User: A helix-borne phenylalanine in Hymenobacter alpha-ribazole phosphatase meets both CDR1 and CDR3 of a starting nanobody.

Target: MDLYLIRHTRVATPAGICYGRADVPVAATYPEDEAAVRARLTDVLAANPAIYSSPLTRCRRLAEALAPGPIRFDDRLREYDFGHWELQPWDKLPAAELDPWMADYVAVPAPGGESFQDLHTRATTFLTELLTQPDTPEVAVLFSHSALIRALLCHCLGLPLANAFRLDIDYGSISKVRHRHGRFNVVYTNG

Nanobody: QVQLQESGGGSVQAGGSLRLSCVASGSRVRFMLMDWYRQAPGKQRELVAGITPQGTTIYGDFVKGRFTISRDNAKNTVYLQMDSLKPEDTAVYYCAAKTPFGDSEDAKYWGHGTQVTVSS

Computed backbone of the complex, before any changes:
Amino acid sequence: MDLYLIRHTRVATPAGICYGRADVPVAATYPEDEAAVRARLTDVLAANPAIYSSPLTRCRRLAEALAPGPIRFDDRLREYDFGHWELQPWDKLPAAELDPWMADYVAVPAPGGESFQDLHTRATTFLTELLTQPDTPEVAVLFSHSALIRALLCHCLGLPLANAFRLDIDYGSISKVRHRHGRFNVVYTNG
Amino acid sequence: QVQLQESGGGSVQAGGSLRLSCVASGSRVRFMLMDWYRQAPGKQRELVAGITPQGTTIYGDFVKGRFTISRDNAKNTVYLQMDSLKPEDTAVYYCAAKTPFGDSEDAKYWGHGTQVTVSS
């Protein structure tokens, strides 16, 4: 299978606001941002791939605009759940909560939310199901978020989750993974 | 807003040492991926060293054990200890930071740079 990982386009939320699971709107630049992603996916979309998406608006809107066929939405493709920190300024988060999380965000969950390990588990459960279904597609396109995409790439590379943010995954970026005979190759990232 | 200020650059003879400092404000270095880059005249900017929130380090191939990245979380500062300096190390050195979570933080934050000059 060739798997294409698409990060959603820019969002309208002010700089420095924490969000993940919160359903924030796309930026005013969305028409230009959509056109740029479409131009880079033209050949992939022409192959009539299987389409999967996070249900959050910033992914769903892009997927609905670009998909040549039906879209399978899956809650496991959502961004990191920051719990009580959602929609709060990063610089206003309580140090008593933030400091333990900053020391080990892989294992320590955001308060009322999830850890990066929790996100990795739901992401890899989705990927395993995608790869082992009876009618496994030859090409799949996945519309998702930066932390989810980083977790999948860490899994494919055997990269520790603590190093996930060494991977640059920009708005509207495309990363390509190839799965053959139980082996992953990351063909490119952040294209 | 993350702001980064480099210091500790200067002129040194070949074989000498310098220690660069990068002081951060607006976020804590223990939360950030912190990197040192350098750019010589007419060349592209290249990675020198990096450190993760968990303390994992990486180095550019040209470093060959001569440089050491470290941090002091209490001082909110990242260091680059540069030993056995060569004329080829002459460049402007930049501190860069990226926060692990936060969609508004897709681009790295950059300091203004500090000049290192190594004379033969």
């Amino acid at each position: 299978m060739d798997l294409y990982l698409i990060r959603h386009t820019r969002v309208a939320t002010p700089a420095g606001i924490c969000y993940g699971r919160a359903d924030v709107p796309v930026a005013a630049t969305y028409p230009e941002d959509e056109a740029a992603v479409r131009a880079r996916l033209t050949d992939v979309l022409a192959a009539n791939p299987a389409i999967y998406s996070s249900p959050l608006t910033r992914c769903r809107r892009l997927a609905e605009a670009l998909a040549p066929g039906p879209i399978r939405f899956d809650d496991r493709l959502r961004e990191y759940d920051f719990g009580h920190w959602e929609l709060q300024p990063w610089d206003k988060l309580p140090a008593a909560e933030l400091d333990p999380w900053m020391a080990d965000y892989v294992a320590v969950p955001a308060p009322g939310g999830e850890s990066f390990q929790d996100l990795h588990t739901r992401a890899t459960t989705f990927l395993t199901e995608l790869l082992t279904q009876p009618d496994t597609p030859e090409v799949a396109v996945l519309f998702s978020h930066s932390a989810l995409i980083r977790a999948l790439l860490c899994h494919c590379l055997g990269l520790p989750l603590a190093n996930a943010f060494r991977l640059d995954i920009d708005y509207g970026s495309i990363s390509k993974v190839r799965h053959r005979h139980g082996r992953f190759n990351v063909v490119y990232t952040n294209g | 807003q993350v702001q980064l200020q480099e210091s500790g650059g200067g002129s040194v003879q070949a074989g000498g040492s310098l220690r660069l400092s990068c002081v951060a404000s607006g976020s804590r270095v223990r939360f950030m991926l912190m990197d040192w880059y350098r750019q010589a005249p007419g060349k592209q900017r290249e990675l020198v060293a990096g450190i993760t929130p968990q303390g994992t380090t990486i180095y550019g191939d040209f470093v060959k054990g001569r440089f050491t990245i470290s941090r002091d979380n209490a001082k909110n500062t990242v260091y680059l200890q540069m030993d056995s300096l060569k004329p080829e190390d002459t460049a402007v050195y930049y501190c860069a930071a990226k926060t692990p979570f936060g969609d508004s933080e897709d681009a790295k934050y950059w300091g203004h740079g500090t000049q290192v000059t190594v004379s033969s």

How should I read replacements in this binder?

Advisor: All structures and binding effects here are computational predictions, not experimental measurements. Numbering is sequential along each chain, with no antibody scheme. Replaced residues are the binder's, and the partners they touch are the target's.

User: In CDR3, Pro100 touches Tyr105 and Phe165, while Phe101 fills an aromatic pocket including Tyr80, Phe82 and Trp101. Does Pro100→Lys/Phe101→Pro strengthen binding?

Advisor: No, predicted binding weakens, and the starting sequence remains the working design. No reliable pose emerges, so lost pocket packing is only a plausible explanation.

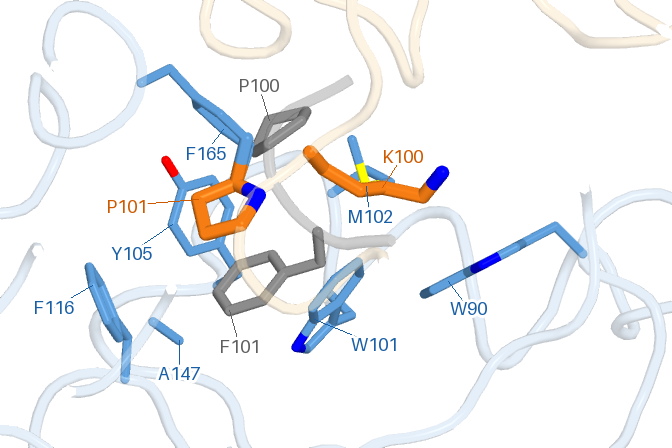
Pro100→Lys/Phe101→Pro near target Trp101, Tyr105 and Phe165, with old side chains gray, new ones orange and target residues blue. In every panel, a dashed line is a polar contact in that particular model; the description keeps to bonds found in a majority of the models.

User: CDR3's Ser104 grazes Tyr171. Does Ser104→Asp undermine the working design?

Advisor: No, it improves predicted binding and is kept. Its backbone hydrogen-bonds to Tyr171, and binder Lys108 gains a salt bridge to Asp168, suggesting a better-seated loop.

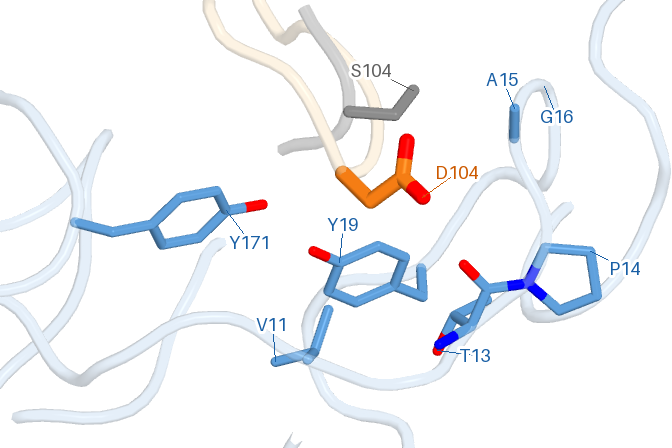
Ser104→Asp near target Gly16, Tyr19 and Tyr171.

User: Met32 in CDR1 and Gly102 in CDR3 lack steady partners; CDR2's Thr56 skims Ala162, Asn163 and Arg166. How would you categorise Met32→Ala/Thr56→Val/Gly102→Arg?

Advisor: Affinity-enhancing in the prediction, and all three carry forward. Ala32 nestles against Tyr105 and Phe165, Arg102 lies on Trp90, and Val56 stays peripheral. The added aromatic packing may help, though no replacement is isolated.

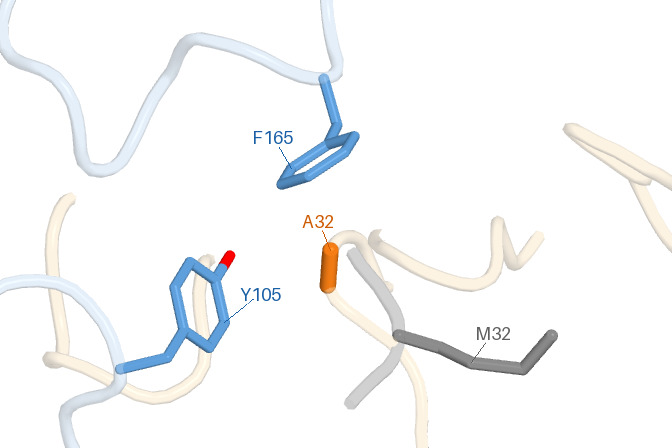
Met32→Ala by target Tyr105 and Phe165, with the old binder overlaid on the new pose.

User: CDR2's Pro53 rests on Met102, Ala103 and Tyr105. Does Pro53→Ala bring stronger binding?

Advisor: No, predicted binding is about level, so proline stays. Alanine only brushes Met102 and Ala103, suggesting this packing contributes little.

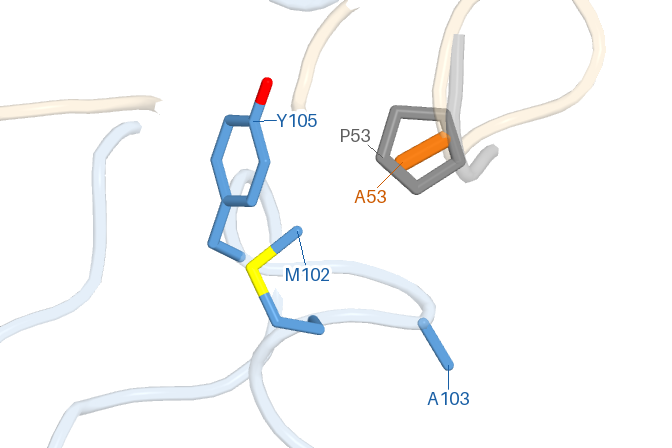
Pro53→Ala beside target Met102, Ala103 and Tyr105.

User: CDR1's Leu33 leans on Phe165 and Arg166. Does Leu33→Gln undercut the working design?

Advisor: Yes, predicted binding falls sharply. Glutamine hardly reaches either partner, and binder Ala32 loses Phe165 too. A polar amide probably covers that ring poorly.

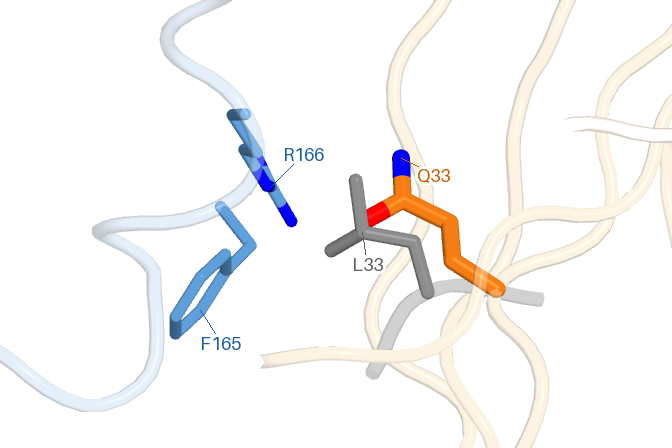
Leu33→Gln beside target Phe165 and Arg166.

User: In CDR1, Arg28 touches Ala95 and Asp35 forms a salt bridge with Arg166. With Pro53 and Phe101 placed as before, where does Arg28→Ala/Asp35→Thr/Pro53→Ala/Phe101→Arg fall?

Advisor: Strongly affinity-reducing, as modelled, with no dependable pose. Pro53→Ala alone is neutral, so likelier causes include removing the salt bridge and putting charge in the aromatic pocket.

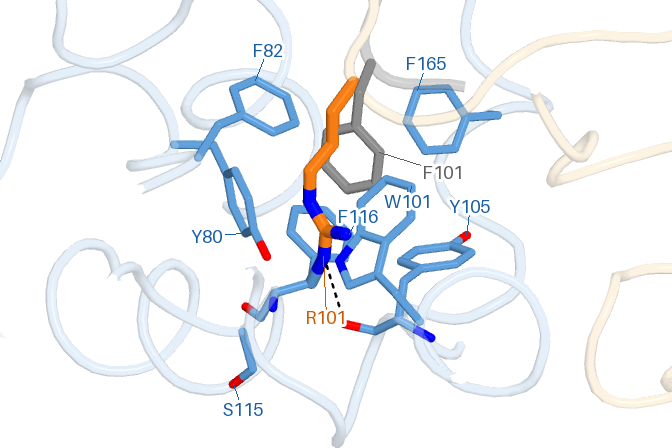
Phe101→Arg among target Tyr80, Phe82, Trp101 and Phe165.

User: CDR1's Arg30 pairs with Asp99 and touches Met102. CDR2's Thr52 skims Ala162 and Asn163; in CDR3, Thr99 grazes Phe165 and Ala107 has no steady partner. Does Arg30→Gly/Thr52→Ala/Thr99→Arg/Ala107→Ser tighten binding?

Advisor: Yes, predicted binding is much stronger, making this the working design. Ala52 meets Ala162, while Arg99 and Ser107 find no stable partners. The binder's Arg30 and Lys108 salt bridges disappear, but its Arg28 gains Asp91 and Val29 gains Trp90. Glycine may let CDR1 resettle, though the credit cannot be divided.

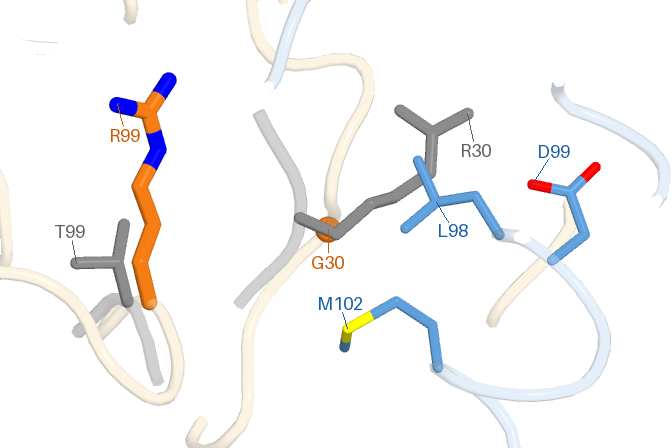
Arg30→Gly/Thr99→Arg, with target Leu98, Asp99 and Met102.

User: Arg28 hydrogen-bonds to the Asp91 and Leu93 backbones. CDR3's Lys98 engages Phe165 and Asp168 near like-charged Arg150, Phe101 fills its pocket, and Arg102 touches Trp90. Does Arg28→Lys/Lys98→Leu/Phe101→Tyr/Arg102→Lys undermine this?

Advisor: Yes, severely, by prediction. Lys28 loses Leu93, Leu98 cannot pair with Asp168, and Lys102 leaves Trp90. Tyr101 gains Trp90 but misses Tyr105, Phe116 and Ala147, perhaps to accommodate its hydroxyl. Any of these could contribute.

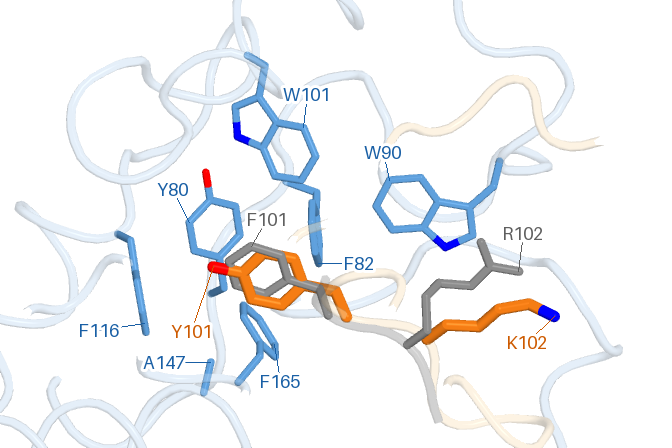
Phe101→Tyr/Arg102→Lys near target Phe82, Trp90 and Phe116.

User: Leu33 covers Phe165 and Arg166, Val56 touches Ala162, and Pro100 meets Trp101, Met102, Tyr105 and Phe165. Which category fits Leu33→Ile/Val56→Asn/Pro100→Ile?

Advisor: Heavily affinity-reducing, the prediction says. Ile33 keeps both partners, but Asn56 loosens from Ala162, Ile100 loses Trp101, and CDR1 sheds contacts. Proline's rigidity may matter alongside hydrophobicity.

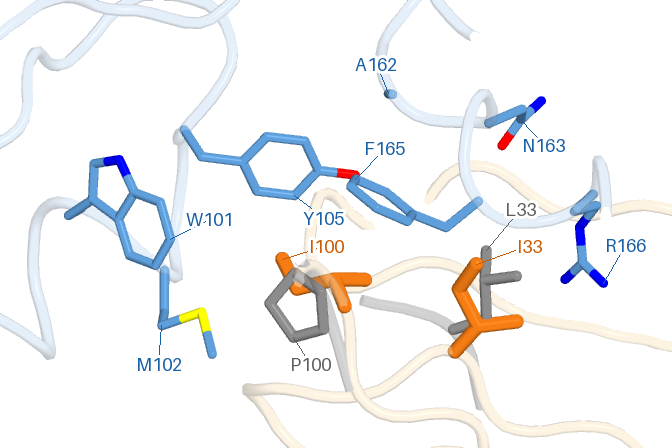
Pro100→Ile/Leu33→Ile near target Trp101, Tyr105, Phe165 and Arg166.

User: CDR1's Val29 sits against Trp90 and Leu98. Does Val29→Phe give stronger binding?

Advisor: No, computed binding weakens. The ring keeps the same partners, while binder Pro53 loses Met102. Extra bulk may shift the binder, but the contacts explain little.

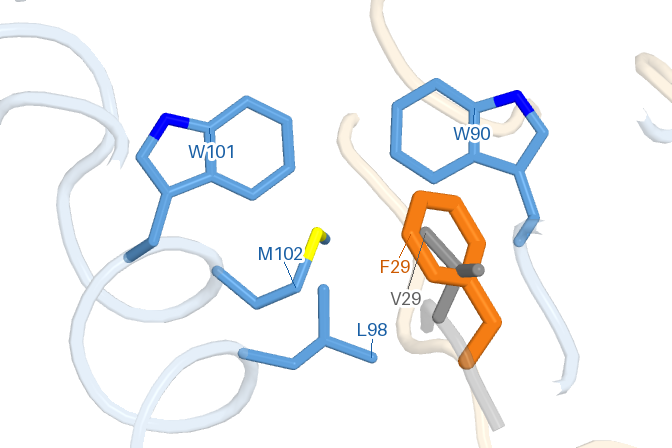
Val29→Phe beside target Trp90 and Leu98.

User: Gly30 brushes Met102, Lys98 pairs with Asp168, and Phe101 occupies the pocket. Does Gly30→Ile/Lys98→Trp/Phe101→Val erode the working design?

Advisor: Yes, the predicted loss is large. Ile30 finds no lasting partner, Trp98 retains only Phe165, and Val101 reaches just Phe82, Trp101 and Phe165. An underfilled pocket and the missing salt bridge may both count.

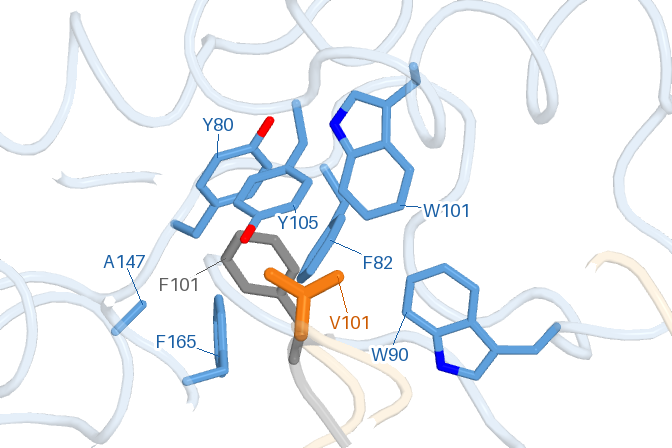
Phe101→Val among target Tyr80, Phe82, Trp101 and Phe165.

User: Val29 touches Trp90 and Leu98, and Ala52 touches Ala162. How do you class Val29→Tyr/Ala52→Met?

Advisor: Markedly affinity-reducing in the model. Tyr29 adds Met102 and Met52 moves to Asn163 and Arg166, but binder Ala32 loses Tyr105 and Leu33 loses Phe165. The larger side chains plausibly displace that central packing.

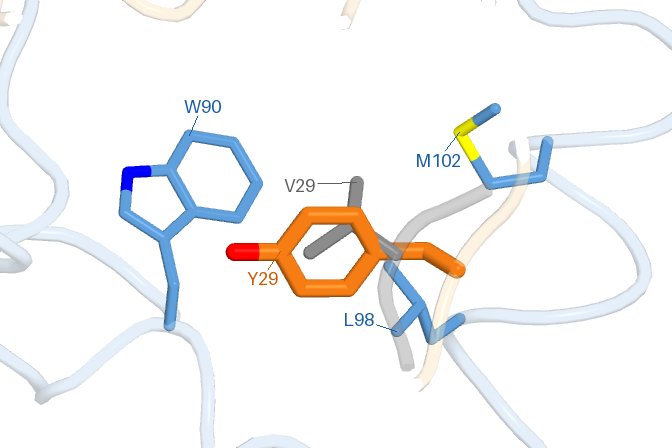
Val29→Tyr beside target Trp90, Leu98 and Met102.

User: Pro53 contacts Met102, Ala103 and Tyr105, and Phe101 spans the pocket. Does Pro53→Arg/Phe101→Met improve binding?

Advisor: No, it is predicted to be far weaker. Arg53 hydrogen-bonds to Met102's backbone but loses the other partners. Met101 misses Tyr105 and Ala147, so a flexible chain may substitute poorly for a flat ring.

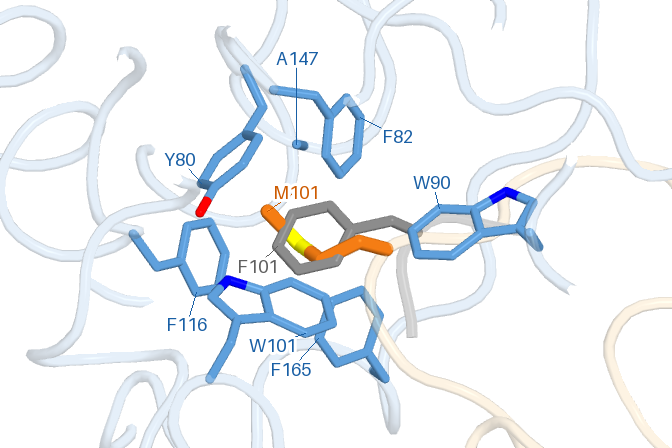
Phe101→Met among target Tyr80, Phe82, Trp101 and Phe116.

User: Phe101 touches Tyr80, Phe82, Trp101, Tyr105, Phe116, Ala147 and Phe165. Does Phe101→Asn alone compromise the working design?

Advisor: Yes, predicted binding drops. Asparagine retains only Phe82 and Phe165, and binder Pro100 loses Tyr105. This isolated replacement supports the pocket's preference for a large nonpolar ring.

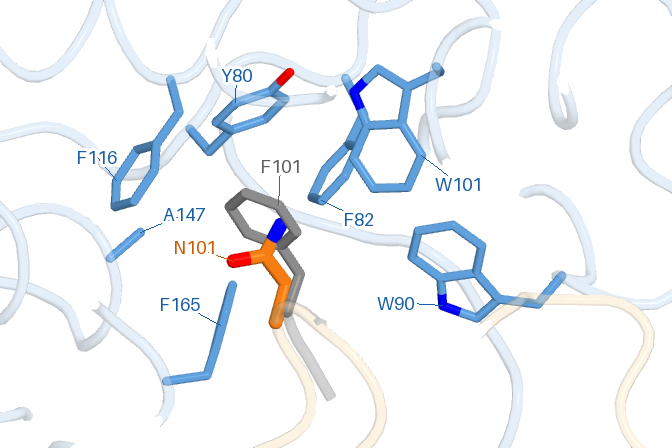
Phe101→Asn among target Tyr80, Phe82, Trp101 and Phe165.

User: CDR3's Asp103 forms a salt bridge with Arg7 and hydrogen-bonds to Tyr19 and Tyr171; Pro53 still rests on Met102, Ala103 and Tyr105. What category suits Pro53→Ala/Asp103→Glu?

Advisor: Affinity-enhancing, as computed, and both are kept. Glu103 holds Arg7, packs against Tyr19, hydrogen-bonds to Tyr171 through its backbone and reaches Ser146, although it nears like-charged Glu79. Binder Asp104 gains a hydrogen bond to Gly16's backbone, while Lys98 loses Asp168. Ala53 touches only lightly and was neutral in an earlier design, so glutamate's longer reach is the likelier cause.

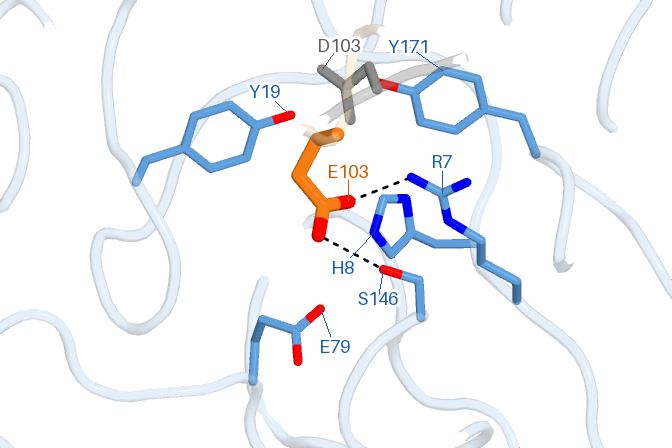
Asp103→Glu among target Arg7, Tyr19, Glu79, Ser146 and Tyr171.

User: Which candidate is best overall?

Advisor: This last one, with a confidently modelled interface and much stronger predicted binding than the start: QVQLQESGGGSVQAGGSLRLSCVASGSRVGFALMDWYRQAPGKQRELVAGIAAQGVTIYGDFVKGRFTISRDNAKNTVYLQMDSLKPEDTAVYYCAAKRPFREDEDSKYWGHGTQVTVSS

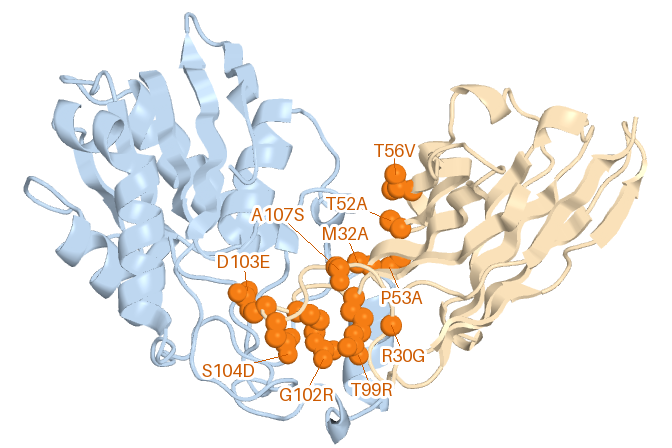
The final complex, target pale blue and binder pale orange, with side chains that differ from the start as orange spheres.

User: What does this target want from a binder?

Advisor: The predictions favor Phe101 in the aromatic pocket, with Pro100, small Ala32 and hydrophobic Leu33 gathered around target Phe165. Compact Val29 suits target Trp90 and Leu98, and small Ala52 fits against target Ala162. Flexible Gly30 and Arg102 on target Trp90 also feature, though their support comes from combined replacements.

Around that core, the favored design has acids, Glu103 toward target Arg7 and Asp35 toward target Arg166, plus hydrogen bonds to the target backbone from Arg28 and Asp104.

The predictions discourage a polar side chain at binder position 33, aromatic bulk at 29 and replacing Phe101: every candidate that changes it fares worse, though only asparagine appears alone.